The target is LptE from Marinomonas, a lipoprotein involved in assembling lipopolysaccharide at the outer membrane. The starting binder, a helical minibinder of 82 residues, sits against a face of target strands and adjoining loops that mixes charged side chains with a small hydrophobic patch.

Target sequence: MLAFFNNTTRSLFLAFIALSVTACGFQLRGQAEIPQALKTITLTSEAKSNTFNTSLRIALTRAGITVVDAKDAADDVLELKVNAITTADTVLARNSSNDITQIERRMRTSYFIRQDDGKSLYGPRTVSTSKTLSNQNSEESTKAAYNKSKEEEMSEELANQLIYDLGYAPIK

Starting binder sequence: QDIKDLSPDARFDILQEYHMRRAAEYGFPAEYFANADRNSEEEKEEMRQVIERIRREMVAELGPDFSEDELEEQRQMMLAFV

Modelled complex:
Amino acid sequence: MLAFFNNTTRSLFLAFIALSVTACGFQLRGQAEIPQALKTITLTSEAKSNTFNTSLRIALTRAGITVVDAKDAADDVLELKVNAITTADTVLARNSSNDITQIERRMRTSYFIRQDDGKSLYGPRTVSTSKTLSNQNSEESTKAAYNKSKEEEMSEELANQLIYDLGYAPIK
Amino acid sequence: QDIKDLSPDARFDILQEYHMRRAAEYGFPAEYFANADRNSEEEKEEMRQVIERIRREMVAELGPDFSEDELEEQRQMMLAFV
Repeated sequence: MLAFFNNTTRSLFLAFIALSVTACGFQLRGQAEIPQALKTITLTSEAKSNTFNTSLRIALTRAGITVVDAKDAADDVLELKVNAITTADTVLARNSSNDITQIERRMRTSYFIRQDDGKSLYGPRTVSTSKTLSNQNSEESTKAAYNKSKEEEMSEELANQLIYDLGYAPIK
Repeated sequence: QDIKDLSPDARFDILQEYHMRRAAEYGFPAEYFANADRNSEEEKEEMRQVIERIRREMVAELGPDFSEDELEEQRQMMLAFV
């Protein structure tokens, strides 16, 4: 009896292991659960950065959040209101000529979740990202290109932090 | 828990909570800031004055525990609401 189940039992066991590995790695890890009330929202962004606003819309879409125009929104659709980005720099290093070579840059924004009538359900919530920026003593055009690239990276990181934080909103 | 051992973000959250509490005591609850984009220019100017008042209170009460740069960063965040 036991000896005669080897091939069929082995195939089922391997299929179960493969399904278990796929299921474990597919959906459940590293993904914040977005509250049901936030699966469809309107968006108002006071951030003046196109890079940030684009990254924010991409991050919302990846999280399964649908952004609708306020004109098309049902009465109970909530609004994500995002404020202007603030930036703070701290000098980290200088060379022997006293030129700044590295800074720490921190970007912050905050958001509210509000009803159409302006009632705030949640917020202000602050999210941030920081990065060490080297090459601050480079030729001006090289420095500007470097800093712009880092601003784009930080804008994406900030948008992702905002979406991560939304997963913990006490709304439903 | 020692405040100086907290992360920069946790320290900022303390400042933000202080500000929001004081603003509410002055008659400016969270809904006021949530709707800053809909406020009149006169209301925005009132809020700027409240932000400056709260900054002076923060310097007086929290200055030993927070750097000037930290207090200024929080002030700039509140001005960005306006």

All structures and outcomes here are model predictions, and none has been tested experimentally. Each variant makes substitutions in the current lead, the best binder so far.

## Variant 1: F12I, E31R

F12I with E31R is predicted to render the binder far less potent at binding the target. In helix 1, I12 lies against target R108 and T126, as F12 does. In helix 2, R31 only grazes the loop where E31 rests on target K119 and S120. A positive charge near that lysine may be unwelcome, but the two effects cannot be separated. The starting design remains the current lead.

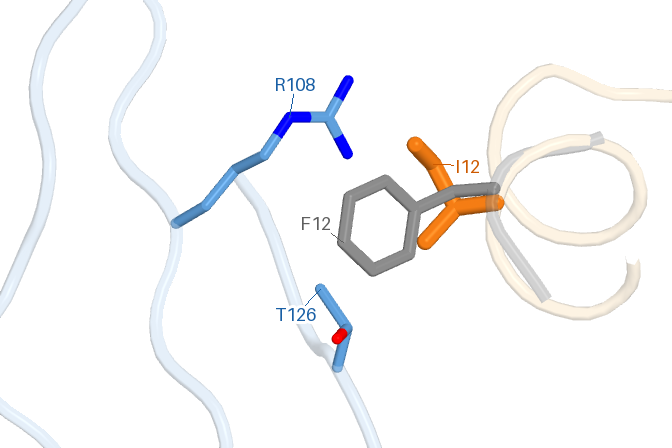
F12I beside target R108 and T126, with the old binder laid onto the new pose; the old side chain is gray, the new one orange and target residues blue. Here and below, any dashes link polar atoms that lie close in one sampled model; the description keeps to bonds found in a majority of the models.

## Variant 2: F12D, R38E

Introduced together, F12D and R38E give a predicted affinity that is severely compromised. No reliable pose emerges, so only the old contacts offer clues. F12D removes a ring lying on target R108 and T126, while R38E reverses the charge that pairs with target E79, plausibly causing repulsion. Both are dropped.

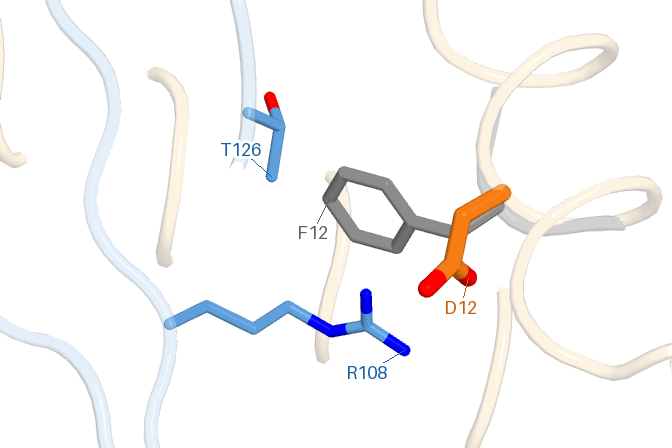
F12D laid onto the earlier pose, with target R108 and T126.

## Variant 3: F12W, Q16D

With F12W and Q16D present, the binder's hold is expected to loosen. W12 keeps the packing against target R108 and T126, and D16 adds a hydrogen bond to that threonine. However, binder D9 loses its salt bridge to target R108, perhaps because the larger ring disturbs the arginine. Neither is kept.

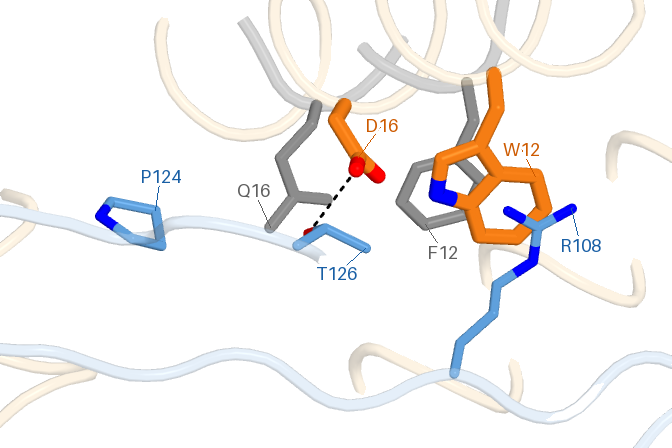
F12W and Q16D with target R108, P124 and T126.

## Variant 4: N35E, F81Y

With N35E and F81Y, the binder is expected to bind much less tightly. Binder N35 hydrogen-bonds to target R114 and the G118 backbone; glutamate, which lacks the amide donor, makes neither bond. In helix 4, Y81 gains a hydrogen bond to target S110 but leaves target F112. Either loss could matter, and both substitutions are discarded.

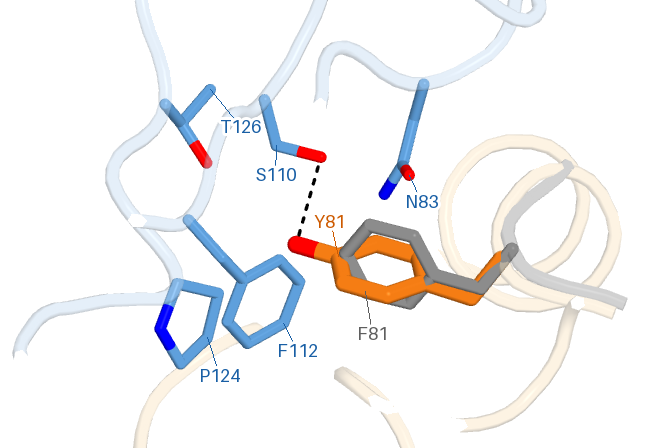
F81Y among target N83, S110, F112, P124 and T126.

## Variant 5: N39L, Q76R

If N39L and Q76R are made, binding is predicted to improve. The contacts do not explain why: binder loop position 39 has no lasting partner before or after, and position 76 only brushes target T86. Both substitutions carry forward into the current lead.

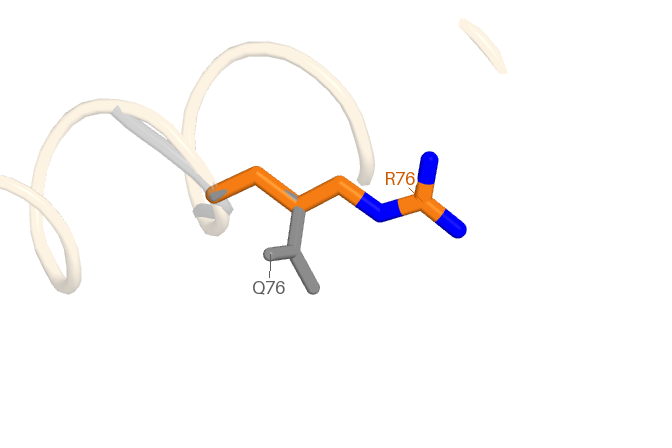
Q76R, with the old binder laid onto the new pose.

## Variant 6: D9I, F66Y

D9I with F66Y renders the modelled binder far less potent at binding. In helix 1, D9 forms salt bridges with target R106 and R108 and a hydrogen bond with target S128, whereas I9 merely rests against the serine. Binder position 66 stays off the interface, so the lost carboxylate is the likelier cause. The current lead stands.

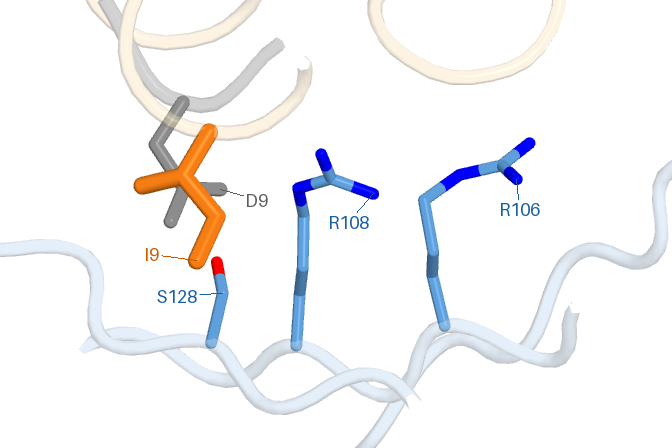
D9I with target R106, R108 and S128.

## Variant 7: I14Y, A80L

Introduced into the binder, I14Y and A80L give a computed affinity that is roughly conserved. The larger L80 settles onto target A84 and T86, while binder position 14 has no steady partner in either form. The added packing brings no evident benefit, and neither is retained.

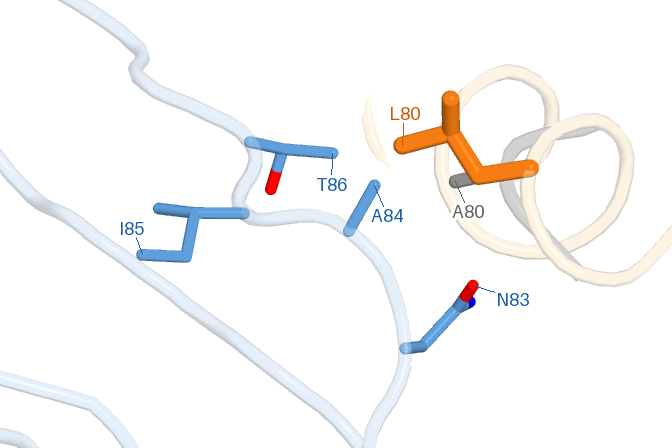
A80L with target N83, A84, I85 and T86.

## Variant 8: I14M, R76H

With I14M and R76H in place, the predicted hold stays about the same. H76 sits more closely against target T86 than the arginine does, and binder M14 finds no lasting contact. The current lead is unchanged.

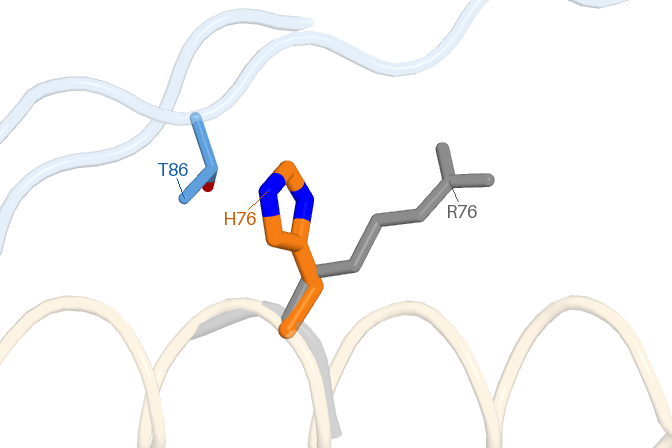
R76H beside target T86.

## Variant 9: R22L, F81M

With R22L and F81M, the binder is expected to bind much more tightly. Binder R22 has no steady partner, but L22 reaches target L2, and neighboring binder R21 now lies against target F13. M81 keeps the hydrophobic contacts with target F112 and P124 while giving up target N83 and S110. New nonpolar packing and a more flexible fit may both contribute. This variant becomes the current lead.

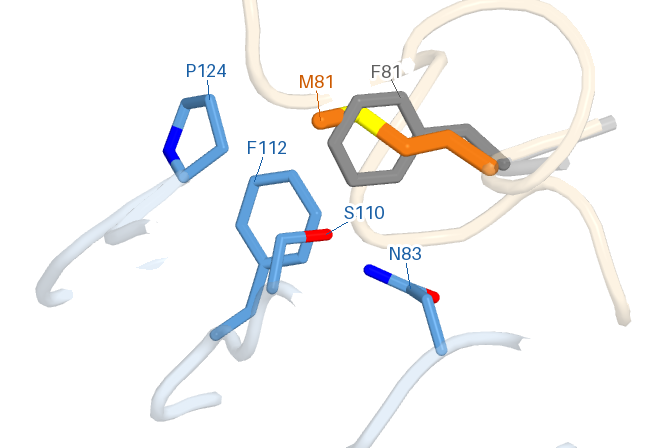
F81M with target N83, S110, F112 and P124.

## Variant 10: L71I, R76Q

If L71I and R76Q are made, predicted binding is essentially untouched. Binder position 71 stays off the target, and Q76 still grazes target T86. This tolerated reversal hints that N39L matters more in variant 5, though it is never tested alone. The current lead keeps L71 and R76.

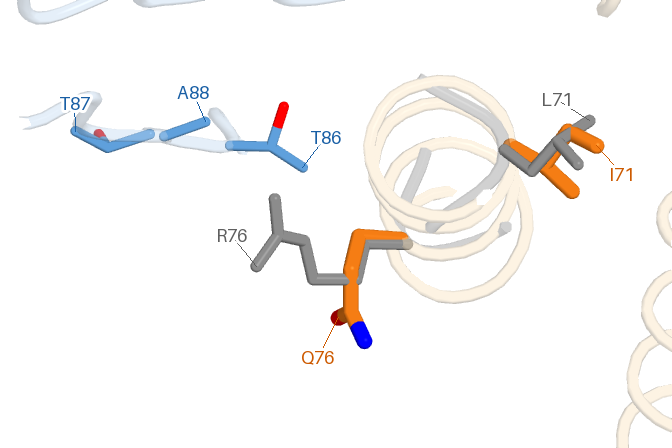
R76Q and L71I, with target T86, T87 and A88.

## Variant 11: D37N, D65L

D37N with D65L is predicted to render the binder far less potent at binding. In the current lead, D37 forms a salt bridge with target R114, and D65 in helix 3 forms one with target R10. Removing both charges may release two anchors, although the variant cannot be placed with confidence. Both are dropped.

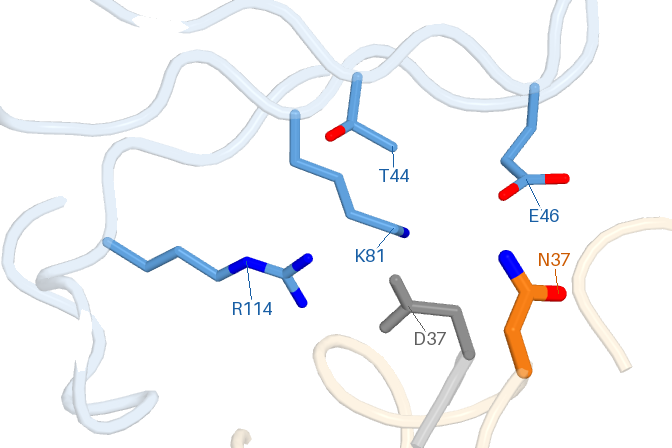
D37N laid onto the earlier pose, with target T44, E46, K81 and R114.

## Variant 12: I3T, E61D

Introduced together, I3T and E61D leave the predicted affinity about the same. T3 gives up the isoleucine's packing on target L14. The shorter D61 loses contact with target F5 and a backbone hydrogen bond to target R10. These contacts seem dispensable, but neither substitution is adopted.

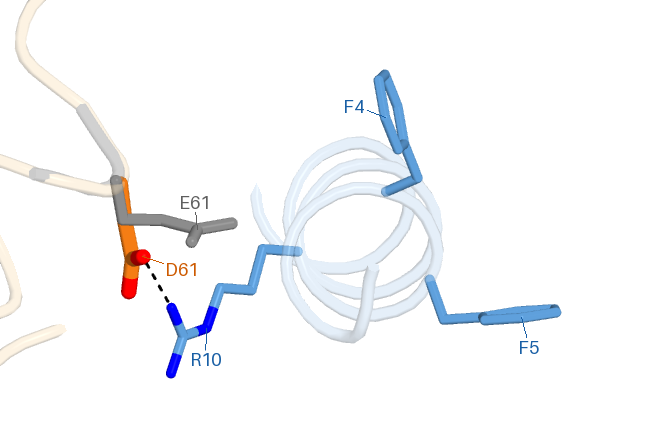
E61D with target F4, F5 and R10.

## Variant 13: A34W, E73D

Once A34W and E73D are present, the binder's hold is expected to loosen sharply. W34 keeps the alanine's contacts and reaches target S120, from which binder E31 is lost, suggesting crowding. D73, one methylene shorter than glutamate, no longer forms the salt bridge with target R108. The current lead stands.

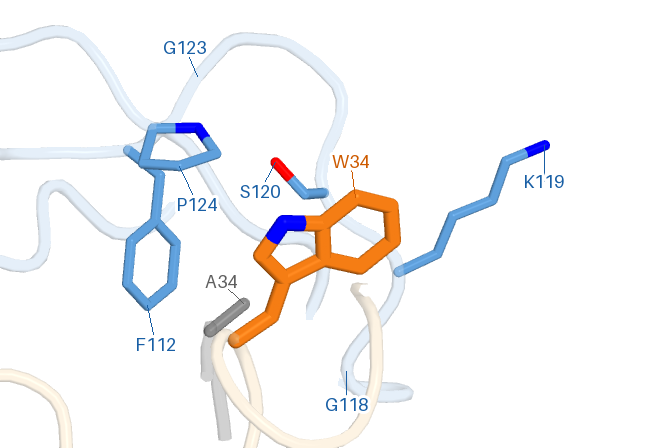
A34W with target F112, S120, P124 and nearby loop residues.

## Variant 14: Q16F, E17R

With Q16F and E17R, the binder is expected to bind much less tightly. Binder F16 takes over the contact with target I17 that binder E17 supplies in the current lead, and R17 has no stable partner. The pose shifts, and binder N35 loses its hydrogen bond to target R114. The new ring may pull helix 1 out of register. Neither is kept.

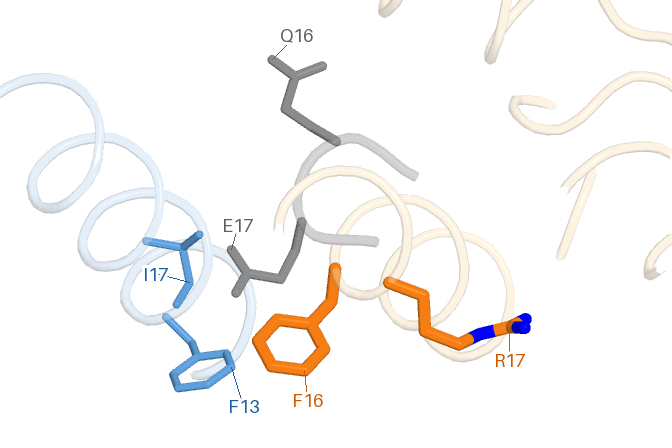
Q16F and E17R with target F13 and I17, the old binder laid onto the new pose.

## Variant 15: D9N, L62F

If D9N and L62F are made, modelled binding is severely compromised. The binder adopts a different pose, with N9 near target E79, R114 and D116 instead of R108 and S128. F62 loses the leucine's contact with target L14. As in variant 6, the charge at position 9 appears important, though it is not isolated. Both are discarded.

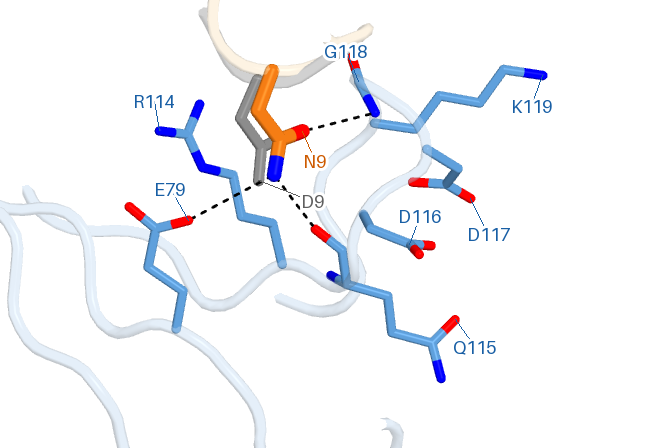
D9N with target E79 and R114 through K119, the old binder laid onto the new pose.

## Variant 16: R38K, M81A

R38K with M81A is predicted to render the binder less potent at binding. K38 remains near the like-charged target R114 but loses the salt bridge to target E79. A81 touches target N83 and seems too small to cover target F112 and P124. The current lead is unchanged.

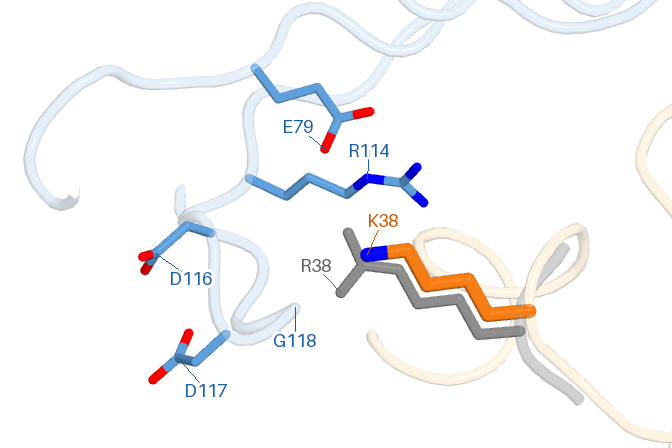
R38K with target E79, R114, D116, D117 and G118.

## Variant 17: A34I, E73D

Introduced into the binder, A34I and E73D give a computed affinity that is greatly compromised. I34 adds packing on target S120 and P124, but binder E31 again leaves the serine, and binder F33 leaves target F112. D73 again misses target R108. Bulk at 34, the shorter acid, or both could be responsible, and neither is retained.

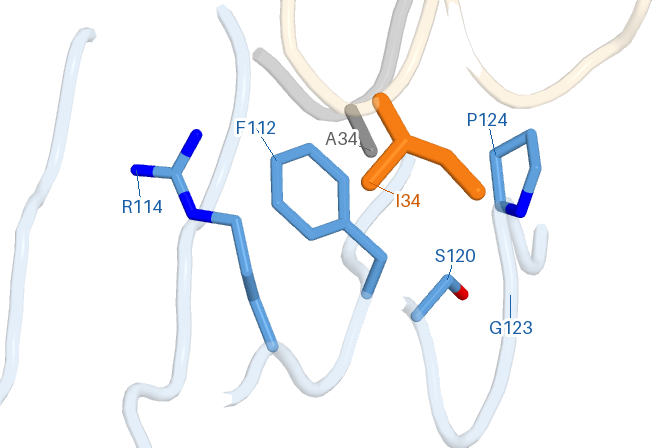
A34I with target F112, R114, S120, G123 and P124.

## Variant 18: A30Q, A80T

With A30Q and A80T present, the binder's hold is expected to stay much the same. Q30 gains a hydrogen bond to target S120 as binder E31 loses its own, possibly an even trade. T80 rests on target A84 as the alanine does. Neither is adopted.

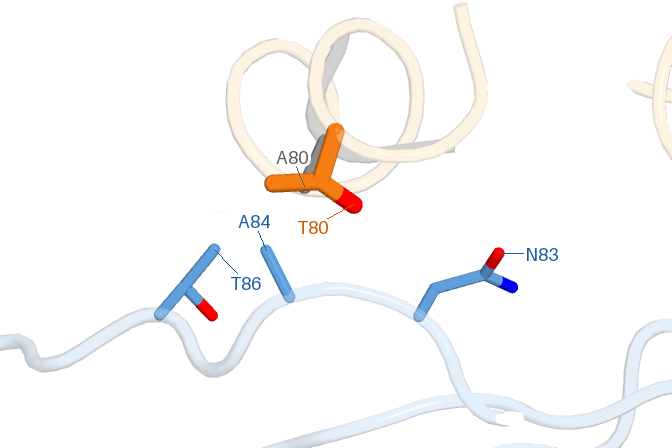
A80T with target N83, A84 and T86.

## Final design

The best design is variant 9, which carries R22L, N39L, Q76R and F81M. It is predicted to bind far better than the start, with a confidently modelled interface.

Final binder sequence: QDIKDLSPDARFDILQEYHMRLAAEYGFPAEYFANADRLSEEEKEEMRQVIERIRREMVAELGPDFSEDELEEQRRMMLAMV

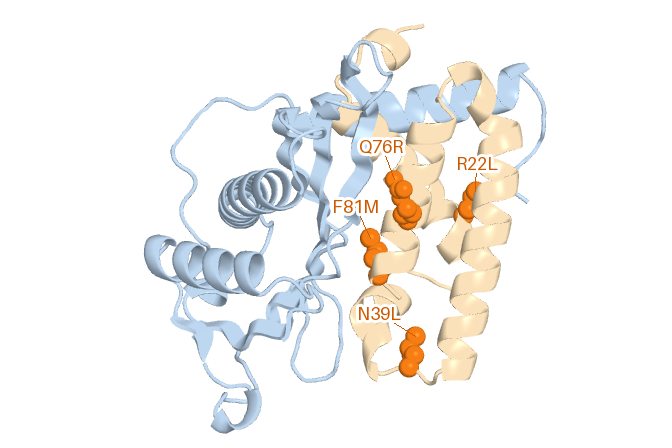
The final complex, with the target pale blue, the binder pale orange and side chains that differ from the start as orange spheres.

## What this target wants

Because substitutions come in pairs, preferences at single positions are inferences. The predictions favor acids facing the target's arginines: binder D9 and the longer E73 at target R108, binder D37 at target R114, and binder D65 at target R10. In helix 2, they favor a small A34, a hydrogen-bonding amide at 35, E31 beside target S120, and an arginine at 38 reaching target E79.

For packing, they favor phenylalanine at binder position 12, and leucine at 22 together with methionine at 81, the former on target L2 and the latter over target F112 and P124. Binder L39 may help for reasons the contacts do not show, while positions 3, 14, 30, 61, 71, 76 and 80 tolerate the substitutions tried.

The predictions argue against neutralizing, reversing or shortening the salt-bridging side chains, adding bulk at binder position 34, shrinking 81 to alanine, or pairing a ring at 16 with arginine at 17.